# Redesigning a minibinder against a sulfurtransferase

The target was a sulfurtransferase from Gammaproteobacteria: MLTADPLRRDSEGYLFDPEQWSETVAEAMAREADLTLSDDHWNVLRFMRRHLASEGVAPDVRHVVDFLVAQGELDKKRAKEHLFKLFPYGYMQQACKIAGFQRPRAWSTG

The starting binder was: MSEEEIEEIFRKLMDGAEEMVRLFLDDDDDPINPEWRKIIMNNSEPMFRKIIKEKAGDDAEKYLEKFEEFLDEVFERISQ

Backbone model:
């Protein structure tokens, strides 16, 4: 009975503490939305976590687009298309939640 | 699936779609990008159609038309 009990999440499902995140947690959060994380999803999620670790702040969606372009297979428009295909509900409410970031501050109530 | 749940899924797709339109139009070198409609429809329509057809039957097409109308309104609002 260890899966969800030690993890503190807010009322919308975001982690309170990004340091409690793991790739196993990300898979569990994705499954809650019927999403199975492919290698392409992990490419983005791992970049997002590295950016948080190195910069101290969550990446903007444009940081992710630039990262995908820098990998050399996609131009900017194709990178945007790729990102939307991975997260059709949006970078903020889908990708950031699965990456274990705190809720965007605009509507934090708790 | 209740109508409220279908409306919530629709709202989430709308939010994601608007975010993507803004991302495409935020590019200084191309204010018009017809591919965003293809991307949104190709990624969202199969899942949305499956859910809406299962729950709403004959009403599924009207939700898809509303989705397309919303995208056009967002594009027009942002690009002007």
């Amino acid at each position: 009975m260890l899966t969800a009990d030690p993890l503190r999440r807010d009322s919308e499902g975001y982690l309170f503490d990004p340091e409690q995140w793991s790739e196993t947690v990300a898979e569990a959060m994705a499954r809650e939305a019927d999403l199975t994380l492919s290698d392409d999803h992990w490419n983005v999620l791992r970049f997002m976590r590295r950016h948080l670790a190195s910069e101290g702040v969550a990446p903007d969606v444009r940081h992710v687009v630039d990262f995908l372009v820098a990998q050399g297979e996609l131009d900017k428009k194709r990178a945007k298309e790729h990102l939307f295909k991975l997260f059709p509900y949006g970078y903020m409410q889908q990708a950031c939640k699965i990456a274990g970031f705190q809720r965007p501050r605009a509507w934090s109530t708790g | 699936m209740s109508e409220e749940e279908i409306e919530e899924i629709f709202r989430k797709l709308m939010d994601g779609a608007e975010e993507m339109v803004r991302l495409f139009l935020d590019d200084d070198d191309d204010p018009i990008n017809p591919e965003w409609r293809k991307i949104i429809m190709n990624n969202s329509e199969p899942m949305f159609r499956k859910i809406i057809k299962e729950k709403a039957g004959d009403d599924a097409e009207k939700y898809l038309e509303k989705f397309e109308e919303f995208l056009d309104e967002v594009f027009e609002r942002i690009s002007q």

All structures and binding outcomes here were computed, and none was checked by experiment.

1. The first candidate changed the binder from L to A at position 23 and N to E at position 33. L23, in the first helix, lay against the target's V61 and K80, while loop residue N33 grazed target K77. The variant was predicted to bind about as well as the starting design, which remained the baseline. A23 lost the packing but made a backbone hydrogen bond to target R62, perhaps in compensation, and E33 had no lasting contact.

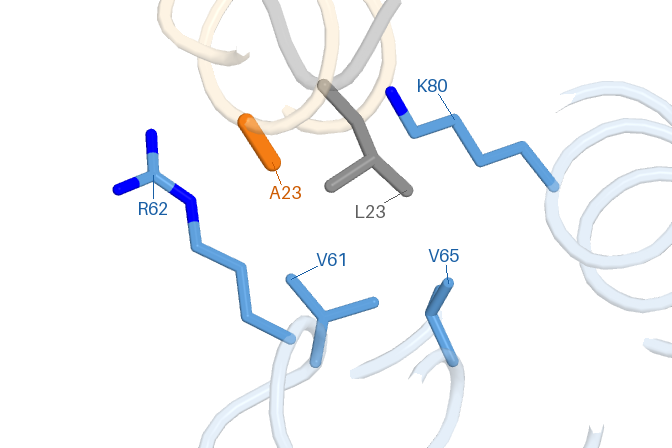
L to A at binder position 23, with the old side chain gray, the new one orange, and target V61, R62, V65 and K80 blue. Throughout, dashed lines are the polar contacts of just the one model drawn; the text counts only contacts that most of the models share.

2. Next came G to W at position 16, again with N to E at position 33. G16, in the first helix, brushed target F84, P88, Y89, G90 and Q93. Versus the baseline, predicted binding was far worse, and the pair was dropped. No reliable bound arrangement emerged. Since E33 had been tolerated before, the likely problem was a bulky ring where glycine had let the helix approach closely.

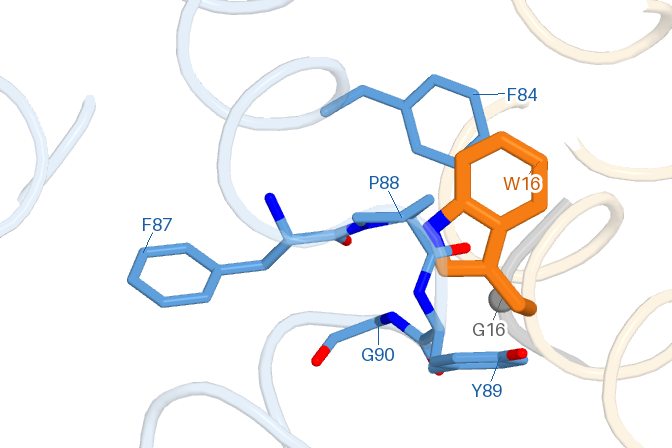
G to W at position 16, laid onto the earlier pose, beside target F84 and F87 through G90.

3. This candidate combined G to I at position 16 with E to Q at position 19. Near the snug G16 site, binder E19 rested on target G90 and Y91 and hydrogen-bonded to the backbone of Y91 and M92. The effect was a sharp drop in predicted binding, so neither was kept. The binder's placement became uncertain. Isoleucine may have crowded the target loop, and neutral glutamine may have suited its backbone NH groups less well.

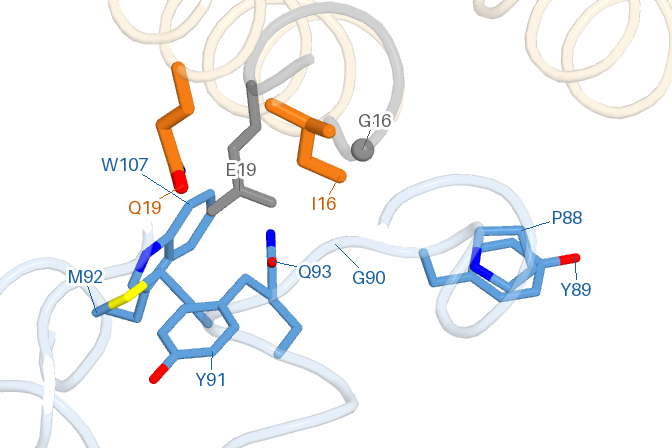
G to I at position 16 and E to Q at position 19, near target P88 through Q93 and W107.

4. The replacements were F to Y at position 24 and D to N at position 30. F24 leaned on target K80 and E81, and D30 formed a salt bridge with target K77. The variant was expected to bind about as avidly as the baseline, which stood. Y24 moved against K77 and N30 disengaged, suggesting that this loop salt bridge was dispensable.

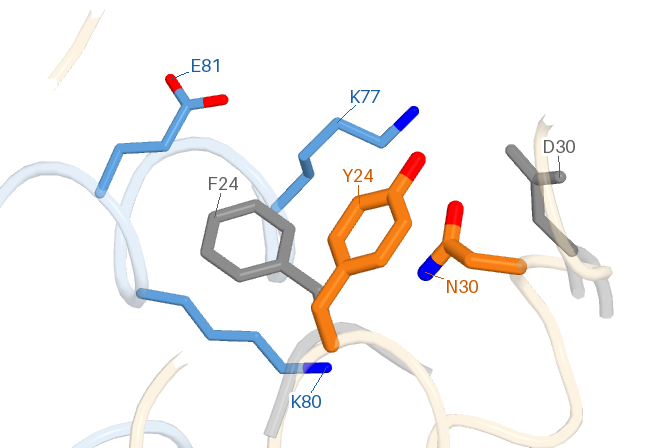
F to Y at position 24 and D to N at position 30, with target K77, K80 and E81.

5. Here the binder took E to A at position 35 and I to V at position 39. E35 had no regular partner, while I39, in the second helix, sat against target E81 and F84. Modelled binding was about equal to the baseline's, and neither was adopted. A35 stayed clear and the shorter V39 only skimmed E81, so this packing probably contributed little.

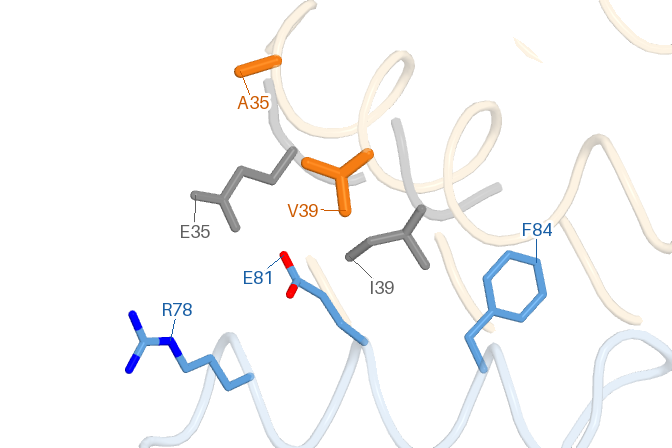
E to A at position 35 and I to V at position 39, with target R78, E81 and F84.

6. This candidate paired E to R at position 19 with F to W at position 24. E19 held the target backbone at Y91 and M92, and F24 met K80 and E81. Together they reduced predicted binding and were discarded. The complex had no dependable geometry. Arginine cannot accept hydrogen bonds as a carboxylate does, a plausible cause, although the larger W24 could also have interfered.

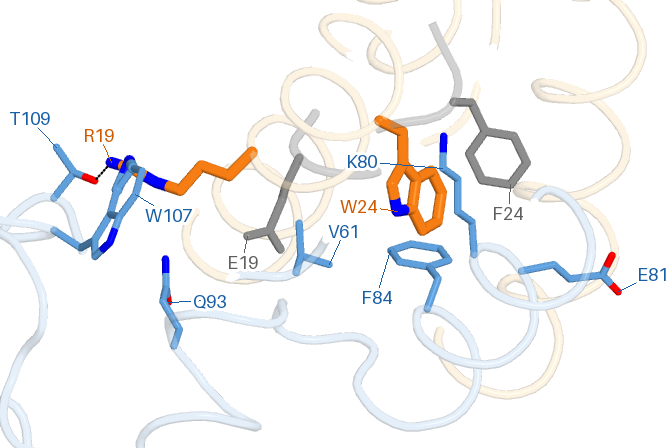
E to R at position 19 and F to W at position 24, with target residues including V61, K80, F84 and Q93.

7. Next were E to A at position 8, which had no stable target contact, and D to E at position 30, the partner of target K77. The variant was predicted to bind much like the baseline and was set aside. A8 remained unengaged, and E30 only brushed target K76 and K77, again suggesting that the salt bridge mattered little.

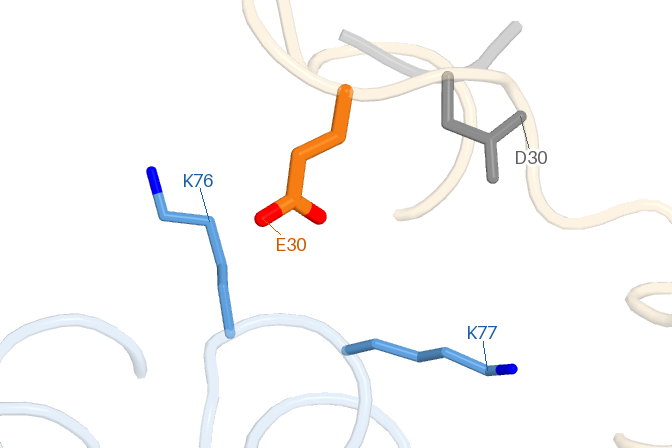
D to E at position 30, near target K76 and K77.

8. The binder received M to Y at position 20 and I to V at position 40. M20, in the first helix, lay against target K80 and F84, and I40 also met F84. Computed binding was roughly level with the baseline, which stayed. Y20 nestled against target L83, F84 and G90 and hydrogen-bonded to the backbone of F87 and Y91. V40 still reached F84, but binder I39 lost its hold on E81, so gains and losses may have cancelled.

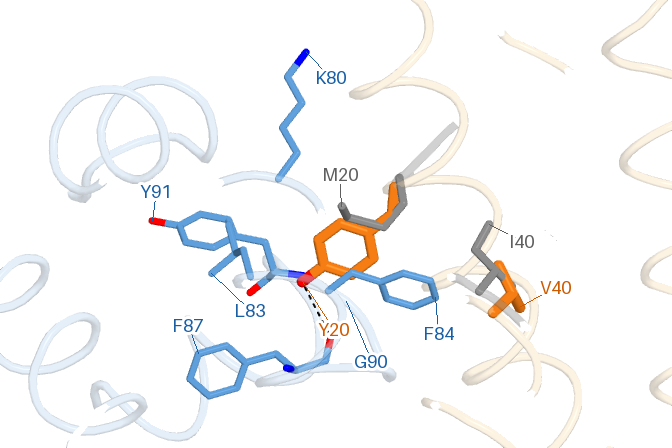
M to Y at position 20 and I to V at position 40, with target K80, L83, F84, F87, G90 and Y91.

9. This candidate joined G to Y at position 16, close to the target's P88–G90 stretch, with M to I at position 20, beside target K80 and F84. The pair cut predicted binding severely and was rejected. No trustworthy pose was found. I20 may have contributed, but every larger residue tried at position 16 had accompanied the same collapse, pointing to a lack of room.

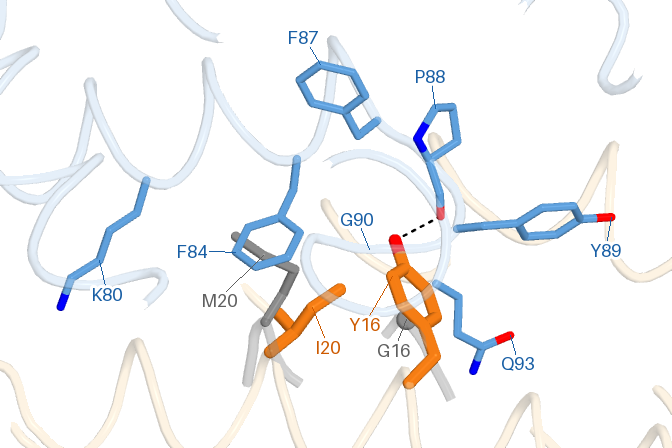
G to Y at position 16 and M to I at position 20, with target residues including K80, F84 and Y89.

10. M to Y at position 20 returned, now with K to R at position 38. M20 touched target K80 and F84, while K38 had no lasting partner. The variant was predicted to bind more avidly and became the baseline. Y20 fitted against target L83, F84, G90 and Y91 and hydrogen-bonded to the backbone of L83, F87 and Y91, while R38 stayed off the target. The ring and hydroxyl offered a plausible explanation, but tyrosine had brought no gain alongside V40, so its partner evidently mattered too.

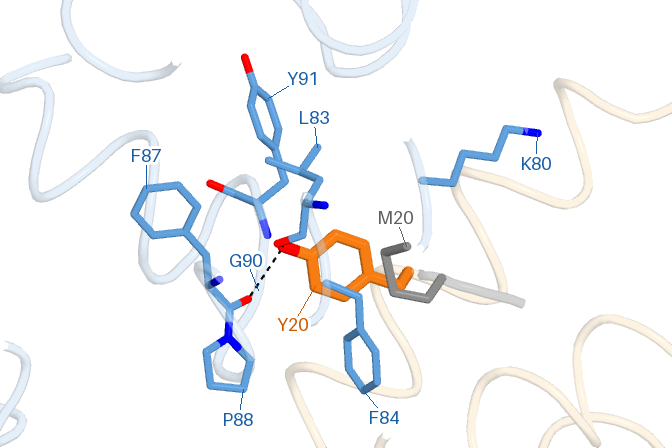
M to Y at position 20, with target residues including L83, F84, F87, G90 and Y91.

11. The next replacements were F to L at position 24 and I to S at position 51. F24 now rested on target V61, V65 and K80, and I51, in the second helix, grazed target Y89. Versus the baseline, predicted binding was far better, and both were carried forward. The binder shifted: L24 only skimmed K80, S51 hydrogen-bonded to Y89, and binder I9 also settled against Y89. Y20 gave up its bonds to L83 and F87 and leaned on K80 and E81. The smaller side chains may have allowed a better fit, though their effects could not be separated.

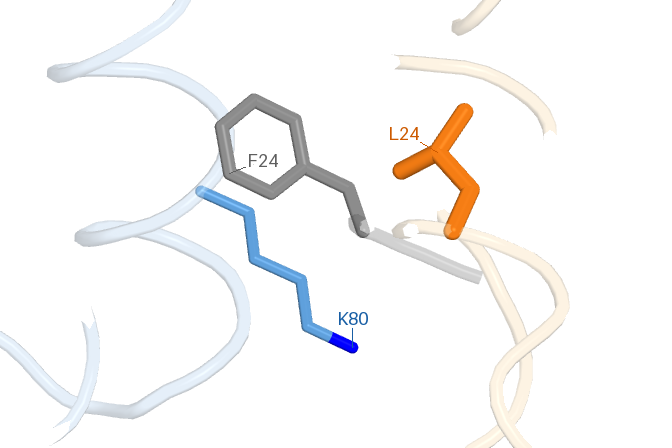
F to L at position 24 near target K80, with the old binder laid onto the new pose.

12. This candidate carried P to Y at position 46 and K to R at position 62, in the binder's second and third helices. Neither old residue consistently touched the target. The result was a steep fall in modelled binding, and both were dropped. The new residues made no lasting contacts either, although Y20 drifted from target K80 and E81 back toward L83 and F87. An indirect change in the binder's shape was possible, but the contacts left the cause unclear.

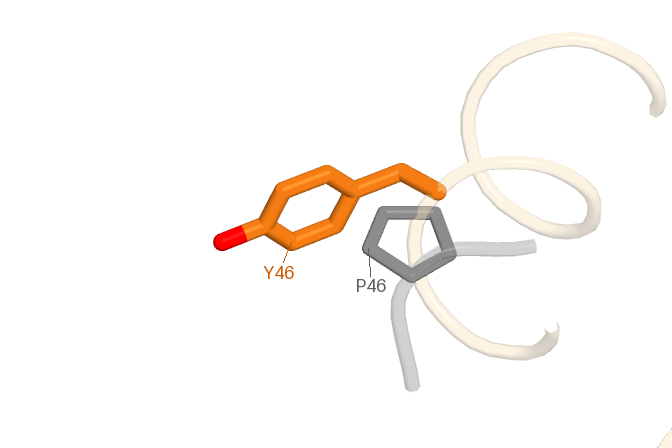
P to Y at position 46, with no target residue close enough to draw.

13. The binder took K to Y at position 12 and D to S at position 28. K12 lay against target Y89, close to the like-charged K97, and D28 formed a salt bridge with target K76. The variant was expected to bind less avidly, so the baseline held. Y12 met Y89 and Q93, but S28 lost the salt bridge, and packing on target V65 and by I40 on F84 disappeared. Those losses may have outweighed any relief from charge repulsion.

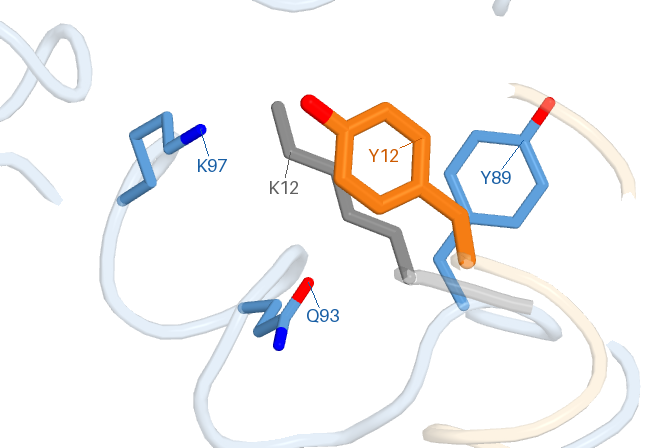
K to Y at position 12, with target Y89, Q93 and K97.

14. Next came N to Q at position 33 and F to Y at position 48. Binder N33 now rested on target K77 and hydrogen-bonded to E81, while F48 brushed target Y89. Predicted binding was much worse than the baseline's, and the pair was discarded. Neither new residue kept a contact, and I9 left Y89. The longer amide may have misplaced a bond that mattered in the shifted pose, or the added hydroxyl may have disturbed the helices.

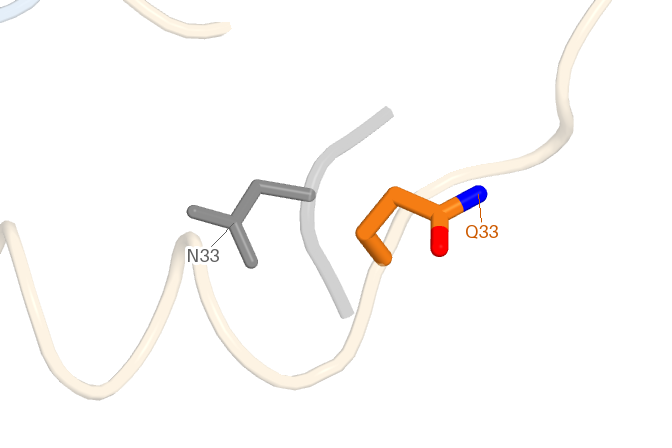
N to Q at position 33, with the old binder laid onto the new pose and no target residue close enough to draw.

15. This candidate had D to R at position 15 and N to H at position 43. D15 had no regular partner, and N43 sat against target F84 and K85. The pair boosted predicted binding and formed the new baseline. R15 hydrogen-bonded to target Q93, while H43 kept the old contacts and added P88. Arginine's reach and histidine's flat ring could each have helped.

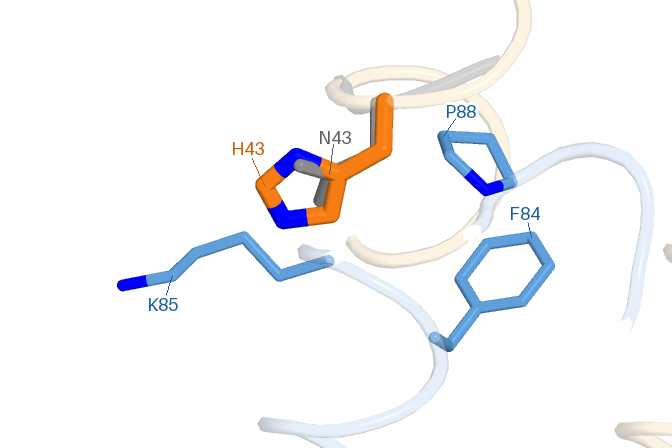
N to H at position 43, with target F84, K85 and P88.

16. K to Y at position 12 was tried with S to I at position 51. K12 touched target Y89 and Q93, bonding to Q93 through its backbone, and S51 hydrogen-bonded to Y89. The variant was predicted to bind far less avidly and was rejected. Y12 preserved those contacts, but I51 could only rest against Y89, and I9 lost its grip there. The fall was steeper than in the earlier Y12 candidate, hinting that the serine's hydrogen bond was valuable.

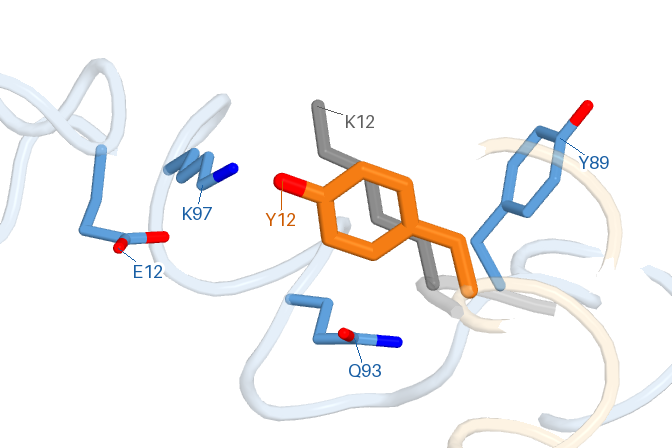
K to Y at position 12, with target E12, Y89, Q93 and K97.

17. The replacements were L to A at position 13 and M to A at position 47. From different helices, both old residues pressed on target Y89, and M47 also met P88. Versus the baseline, computed binding was far worse, and neither was kept. A13 still reached Y89, but A47 hardly did, and binder I9 and K12 both lost their packing on it. Trimming these side chains probably dismantled the hydrophobic cradle around the ring.

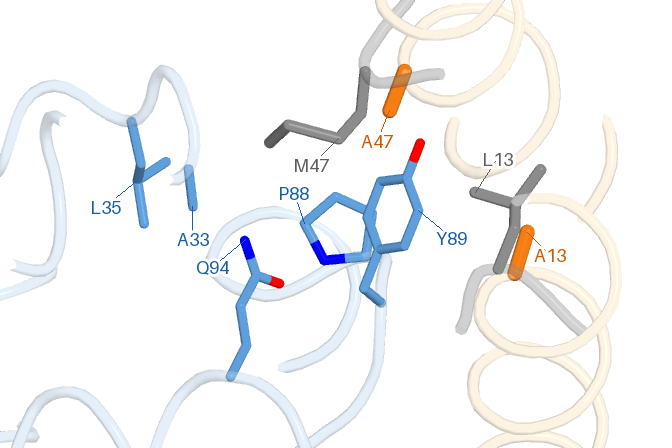
L to A at position 13 and M to A at position 47, with target residues including L35, P88 and Y89.

18. This candidate combined D to E at position 26 with P to Y at position 46. D26 formed a salt bridge with target R62, and P46 had no stable contact. The pair lowered predicted binding, leaving the baseline in place. E26 kept the bridge and Y46 stayed unengaged, yet Y20 again moved from K80 toward L83 and F87. That recurrence suggested the proline helped set the binder's shape.

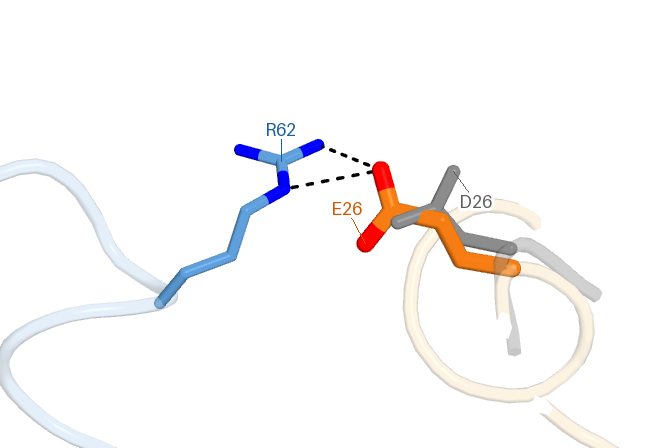
D to E at position 26, with target R62.

19. The binder received K to L at position 12 and I to P at position 52. K12 contacted target Y89 and Q93 near K97, while I52 had no lasting target contact. The variant was expected to bind less avidly and was dropped. L12 retained the contacts with Y89 and Q93, and P52 made none, but I9 left Y89. Proline may have distorted the helix next to S51, though leucine's share was unknown.

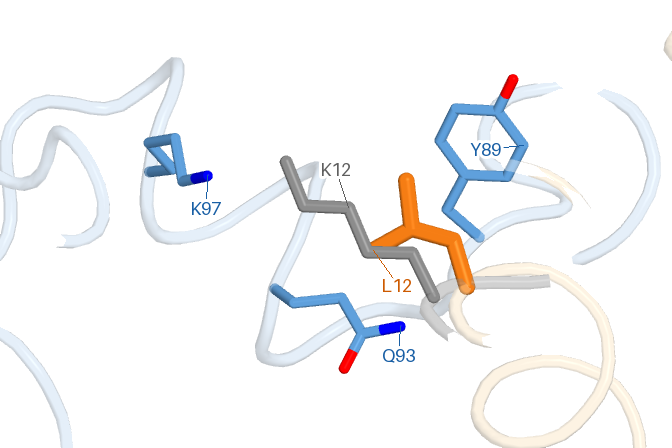
K to L at position 12, with target Y89, Q93 and K97.

The best design overall was candidate 15, predicted to bind far better than the start through a confidently modelled interface. It carried R15, Y20, L24, R38, H43 and S51: MSEEEIEEIFRKLMRGAEEYVRLLLDDDDDPINPEWRRIIMNHSEPMFRKSIKEKAGDDAEKYLEKFEEFLDEVFERISQ

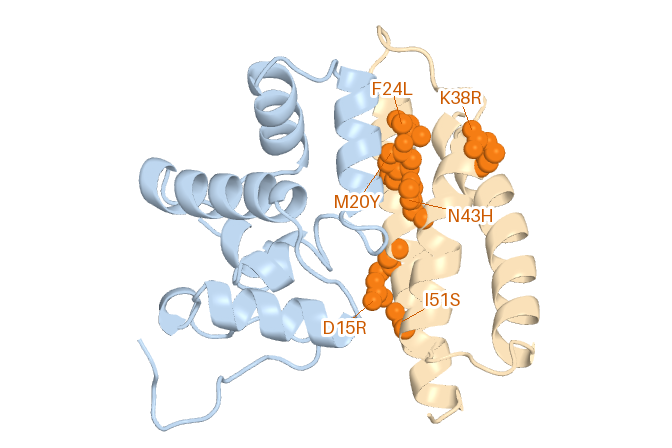
The final complex, with the target pale blue, the binder pale orange and side chains that differ from the start as orange spheres.

The predictions favored a binder that surrounded the target's Y89 with hydrophobic side chains at positions 9, 13 and 47, and offered it a small hydrogen-bonding residue at 51. Along the same target loop, they favored glycine at binder position 16, glutamate at 19 to meet the backbone of Y91 and M92, and a long hydrogen-bond donor at 15 for Q93. Target F84 was covered by binder Y20, I40 and H43, with the smaller leucine at nearby position 24. Acidic D26 and D27 complemented the target's R62, K76 and K80, and the short amide of N33 reached E81.

The predictions argued against bulk at position 16, removing the charge at 19, and shrinking the hydrophobic residues around Y89. Replacing P46 or putting proline at 52 also looked unfavorable, and no candidate that replaced K12 improved, despite its like-charged neighbor on the target. Because replacements were always tested in pairs, these preferences remained inferences, best supported where a pattern recurred with different partners.